Our target is a nucleotidyltransferase-like protein from Actinomycetes. The site we are looking at combines largely hydrophobic helical surfaces with loops, one of them rich in proline and arginine.

Here is the target: MFHLAGIPSYLLVAELALNQVLRGQLPRPRFPRALRDAAPPIWRDKAELTLRYARSAYAARGQVAEVAGALATAGMQAAHAVLAARGEWVTNEKRLLHRAGLRELDEIIAGRRPEPETLDRMLSHAQELLLRSAD

And here is our starting minibinder, 70 residues long: SSEFEQYLQQFQQFLQLYFQKKSGMSLEQKKRIVREAVEEMFADSGDPELVEKIIKKFEEMAEAQDKANQ

The predicted pose of the binder on its target:
Amino acid sequence: MFHLAGIPSYLLVAELALNQVLRGQLPRPRFPRALRDAAPPIWRDKAELTLRYARSAYAARGQVAEVAGALATAGMQAAHAVLAARGEWVTNEKRLLHRAGLRELDEIIAGRRPEPETLDRMLSHAQELLLRSAD
Amino acid sequence: SSEFEQYLQQFQQFLQLYFQKKSGMSLEQKKRIVREAVEEMFADSGDPELVEKIIKKFEEMAEAQDKANQ
């Protein structure tokens, strides 16, 4: 008995937070090496899968809204990878793309049209922007 | 939720994804990773008893996930 839609996980986090309040404050945690080393490729893999699925499922059908949604999702996933590689916690989702230097994604989305070829080019541009490990 | 909860939720999410991807990892290896990471996260803490509680709770999560994969 360990989970059911994450129930044990939420109870774990709530219990730890309560212990912090009852016993006093713990310092802001350092970002551990394990996250710094392993989280970036995990997040980049998720972003790649998001873009790949959007290409075959939505772009080929001219589904502009679904492609834009997939671009936003992949952008956030890539931003998580960028911050994790820098050893930074994500504490304000509203600033995530800015902190990761990925606001160019806005320009990609702004060029959207319900044309399969245009949507495919947008996804290729996003792949270059979001999945380049040297950037 | 509090900022502290957000840190722990991110760590928990990472552990779930990481252990799922590393299906050949033994339970003892998972517990070692948990302990080393949490000790690093709270290296500046003056409350080792609370840190140990945090470690044990994440180790319990690793145990539960390991049993579910059998």

The binder's first helix runs across the site, from target V13 and L16 past W89 to I42. Its second helix meets the target loop around P29 and P32, and its third lies by target L12 and L16. Each design makes replacements in the best binder so far, which we call the parent. However plausible they look, all these structures and binding effects are computed, not measured.

## Design 1

We begin with Q6N+Q9D, which is predicted to be harmless. Binder N6 hydrogen-bonds to the backbone of target V90, which glutamine only grazed, and binder D9 still rests on target V13. The new bond brings no net gain, so we keep the parent.

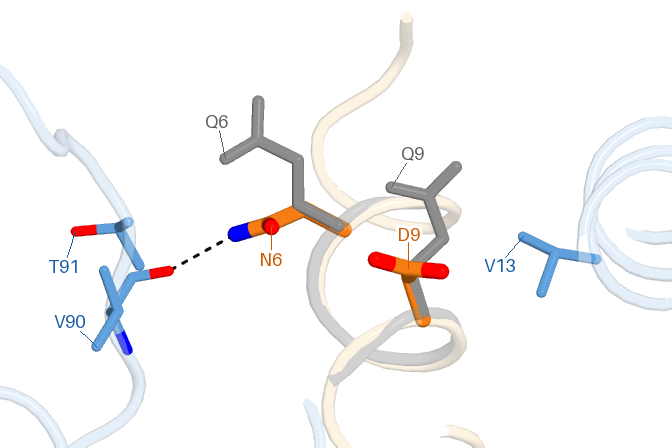
Q6N+Q9D near target V13, V90 and T91, with old side chains gray, new ones orange and target residues blue. These views use one predicted model apiece and draw its polar contacts as dashes; only those that persist from model to model count as bonds in the text.

## Design 2

Y7F+Q16V leaves predicted binding about the same. Without its hydroxyl, binder residue 7 loses a hydrogen bond to target R28, but the ring still lies against R28, P29, W89 and T91. A new salt bridge from binder E3 to target R28 may compensate. Binder position 16 makes no lasting contact either way.

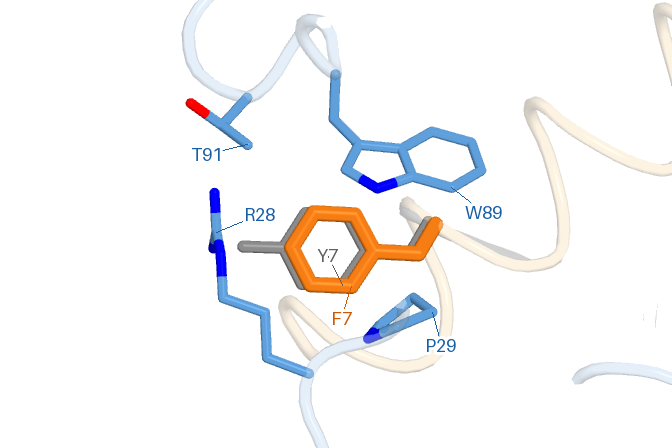
Y7F among target R28, P29, W89 and T91.

## Design 3

Next comes E5Y+Y7V, also predicted to be harmless. Binder Y5 adds target A14 to its neighbors V13 and A17, while the small V7 keeps target P29 and W89 but loses R28 and T91. Gain and loss may cancel, and the parent stays.

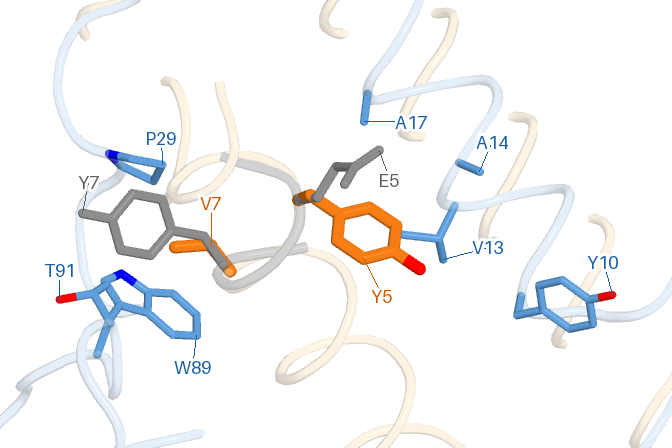
E5Y+Y7V with target V13, A14, A17, P29, W89 and T91.

## Design 4

K57A+A64E is predicted neither to strengthen nor to weaken binding. Alanine gives up the lysine's packing against target L12 and its salt bridge to E15, while binder position 64 stays clear of the target. That salt bridge looks dispensable, as exposed ones often are.

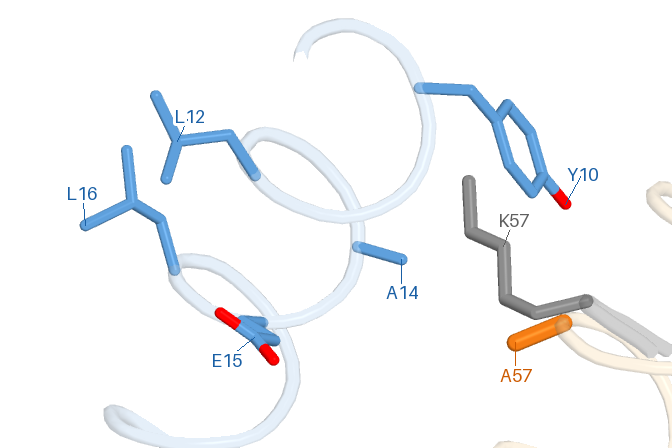
K57A beside target L12, E15 and L16.

## Design 5

F14M+E40Y is predicted to weaken binding greatly, and we leave it behind. Binder M14 keeps target L35 and A39 but exchanges A34 and A38 for F31. Binder Y40 lies along target R30, F31 and P32, losing the glutamate's hydrogen bond to the R33 backbone. Leaving that backbone group without its partner could be costly, though we cannot separate the two replacements.

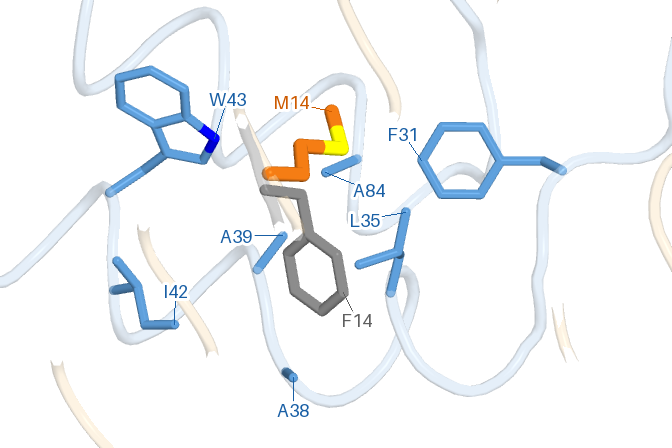
F14M amid target F31, L35, A38, A39, I42 and W43.

## Design 6

The pair L17I+Y18E is predicted to be harmful. Binder I17 holds on to target I42 but loses K46, and binder E18 keeps target A38 but loses I42. Putting a charge where an aromatic ring covered a hydrophobic patch is a plausible cause, although either replacement could contribute.

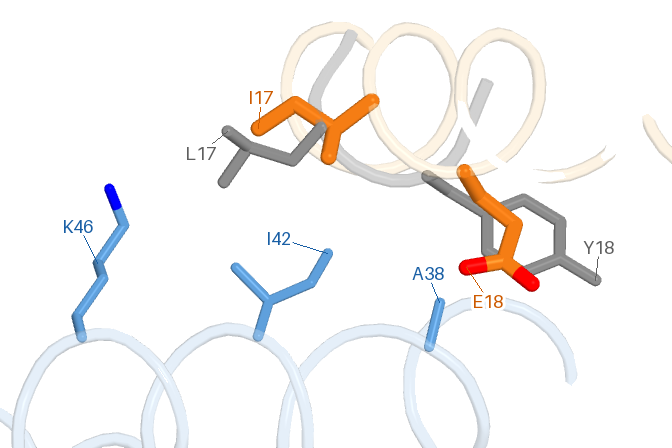
L17I+Y18E facing target A38, I42 and K46.

## Design 7

Still working from the starting binder, we try A37S+M61F, which is predicted to strengthen binding. Serine sits against target P32, just as alanine did. On the binder's third helix, M61 had no stable contact, whereas F61 reaches target L4 and L12. That added hydrophobic packing is the likelier explanation, though it is not tested alone. Both replacements enter the new parent.

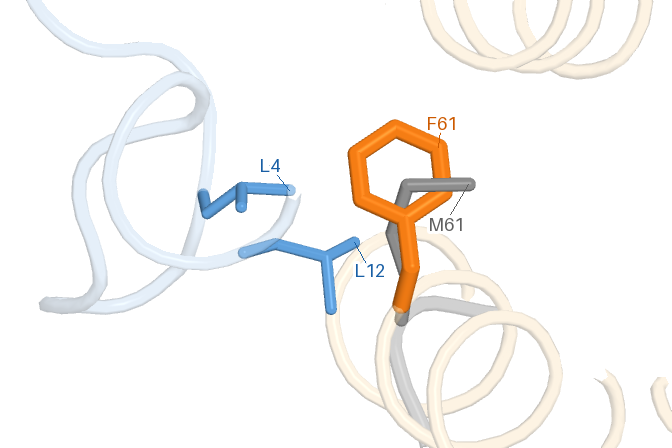
M61F with target L4 and L12.

## Design 8

F14L+L50A is predicted to be harmless. Binder L14 keeps target L35 and trades A34, A38 and A39 for the aromatic F31 and W43. Binder position 50 still touches target L26, even as alanine. With no net benefit, the parent is unchanged.

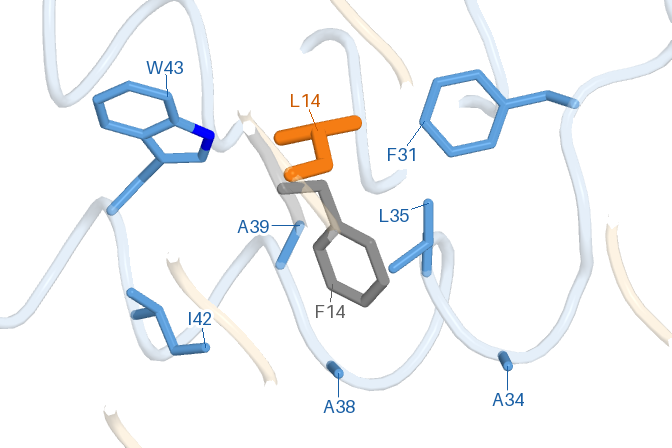
F14L among target F31, A34, L35, A38, A39 and W43.

## Design 9

Now take F14L+L17M, which is predicted to be helpful. Binder L14 again settles against target F31, L35 and W43, and M17 meets target I42, W43 and K46, as leucine did. Flexible methionine may fit better beside the new L14, or L50A may have masked a benefit in the previous design; the contacts do not decide this. We carry both replacements forward.

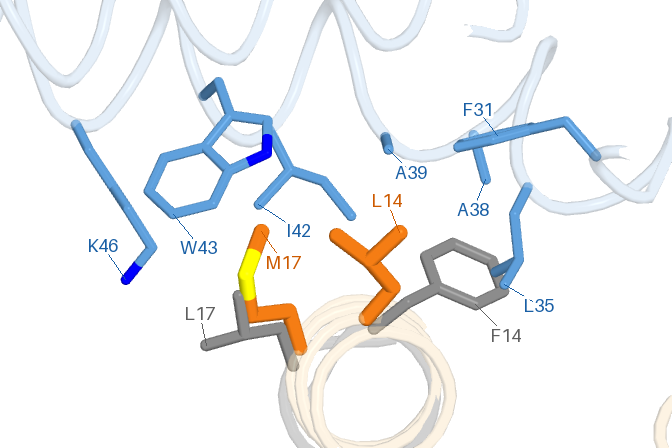
F14L+L17M against target F31, L35, I42, W43 and K46.

## Design 10

With A43P+K53E, predicted binding hardly moves. Binder P43, in a loop, packs more closely against target R30. Binder E53 turns a like-charge pairing with target R23 into a salt bridge and hydrogen-bonds to target N19, but now sits near the target's negative E15. Binder D44 also loses its salt bridge to target R30. These effects may balance, and we keep the parent.

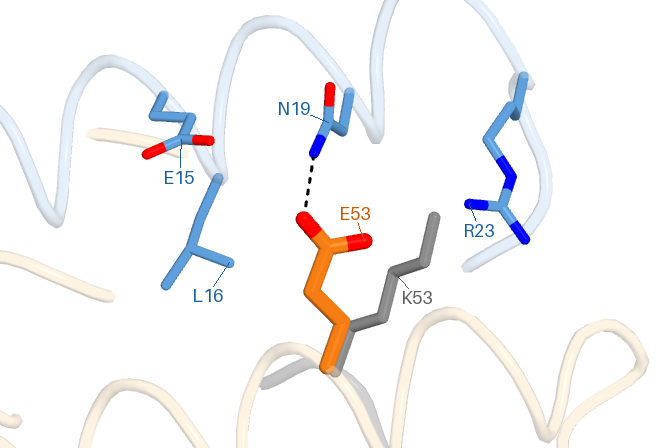
K53E near target E15, L16, N19 and R23.

## Design 11

The double replacement L50A+K57A is predicted to be harmless. Binder A50 keeps target L26 and exchanges N19 and R23 for V21, while A57 lets go of target L12, E15 and L16. Neither long side chain appears essential.

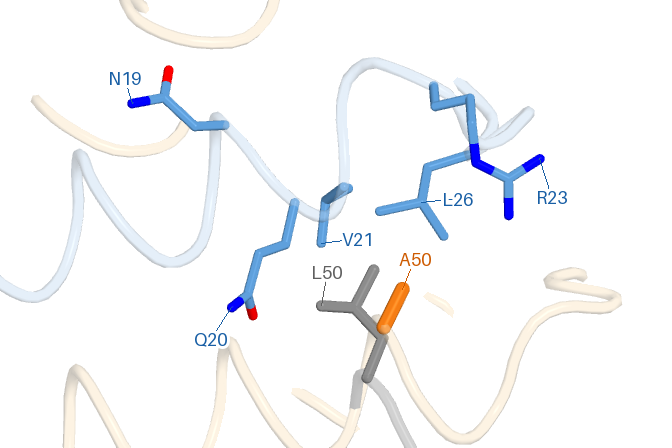
L50A beside target N19, V21, R23 and L26.

## Design 12

E5L+L8N is predicted to weaken binding. Binder position 5 leaves target V13 and only brushes A14. Binder position 8 leaves target L16, scarcely reaching A17, and the whole binder shifts. Since position 5 accepted tyrosine earlier, we might suspect the polar asparagine, a poor partner for a leucine surface.

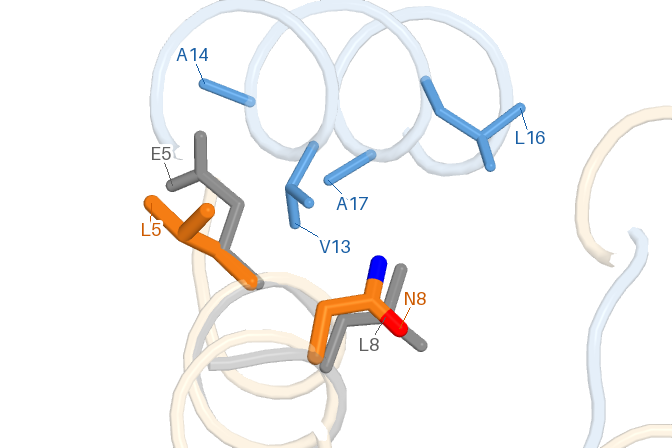
E5L+L8N with target V13, A14, L16 and A17.

## Design 13

For Q10K+M17N, the prediction is neutral. Binder K10 stays against target W89 and V90, with a hydrogen bond to H80 replacing the one to the V90 backbone. Binder N17 only skims target I42, W43 and K46. Either that packing is dispensable or the lysine makes up for it.

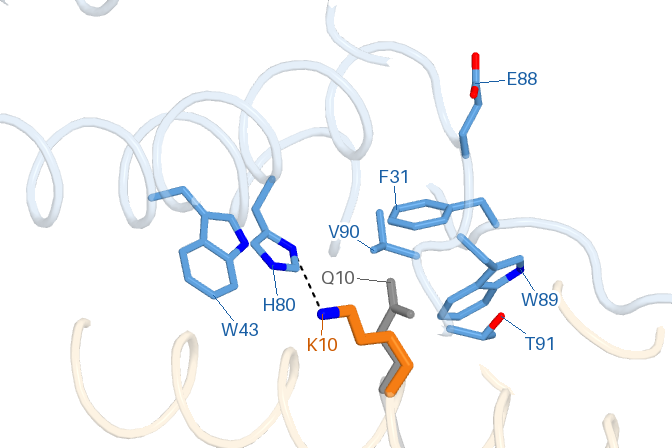
Q10K near target H80, W89, V90 and T91.

## Design 14

F4M+Y18I is predicted to be harmless. Binder M4 keeps target L26 and gains P29, giving up L16, A17 and Q20. Binder I18 covers target L35 and A38 as tyrosine did, suggesting that a nonpolar side chain can serve there without a ring.

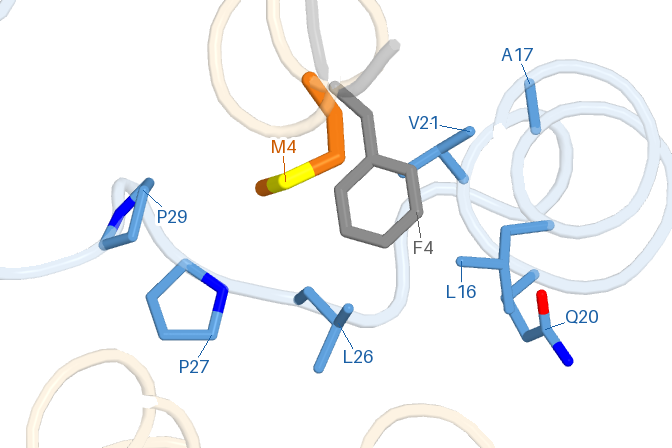
F4M amid target L16, A17, Q20, L26 and P29.

## Design 15

F4M+E5M leaves predicted binding level with the parent's. Binder M4 again moves toward target L26 and P29, and M5 trades target V13 for L18. Binder L8 also loses target L16 here, so losing that contact cannot by itself explain design 12.

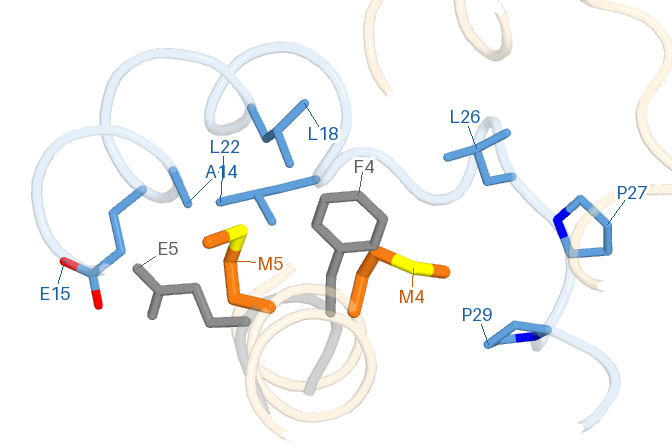
F4M+E5M beside target A14, L18, L26 and P29.

## Design 16

Q12L+E40Q is predicted to be harmless. Binder L12 loses a hydrogen bond to target S9 but still touches it and reaches target L4. Binder Q40 gives up the salt bridge to target R33 while keeping the bond to its backbone, so the charge seems unnecessary. The parent stays.

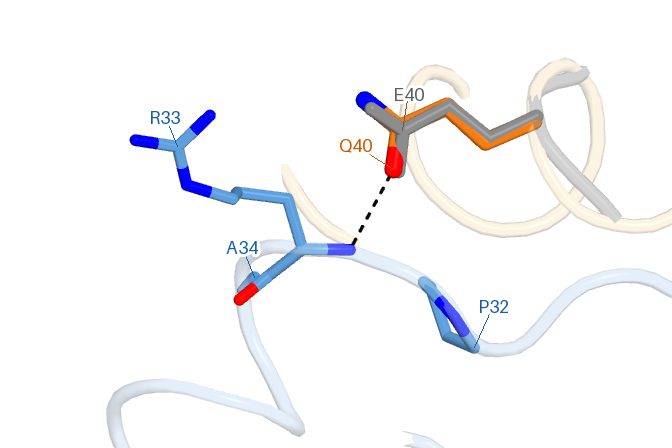
E40Q with target P32, R33 and A34.

## What this target wants

Our best binder overall is design 9, which carries F14L+L17M+A37S+M61F and is predicted to bind more strongly than the start, with a confidently modelled interface.

Its sequence is: SSEFEQYLQQFQQLLQMYFQKKSGMSLEQKKRIVRESVEEMFADSGDPELVEKIIKKFEEFAEAQDKANQ

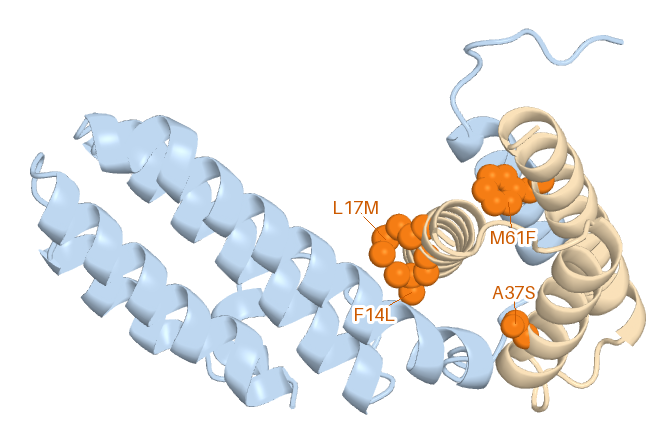
The final complex, with the target pale blue, the binder pale orange and side chains that differ from the start as orange spheres.

So what do the predictions favor? Chiefly, a hydrophobic face on the binder's first helix: L8 toward target L16, F11 toward target P32, L35 and W89, and L14 with M17 over target F31, L35, I42 and W43. Binder position 18 suits tyrosine or isoleucine. F61 is favored together with S37, although its packing against target L4 and L12 is not among the final model's contacts, so its role remains uncertain.

Along the target loop, the predictions favor glutamate or glutamine at binder position 40, where either can hydrogen-bond to the backbone of target R33. Binder M41 and F42 supply hydrophobic packing nearby, though like F11 they are never varied. Binder positions 4, 7, 50 and 57 accept smaller side chains, and individual salt bridges seem to matter little.

The likely things to avoid are a small polar residue at binder position 8, a negative charge at 18 and a bulky ring at 40, each inferred from a paired replacement. In short, the predictions favor covering the target's hydrophobic helices while keeping a hydrogen-bond partner for its loop backbone.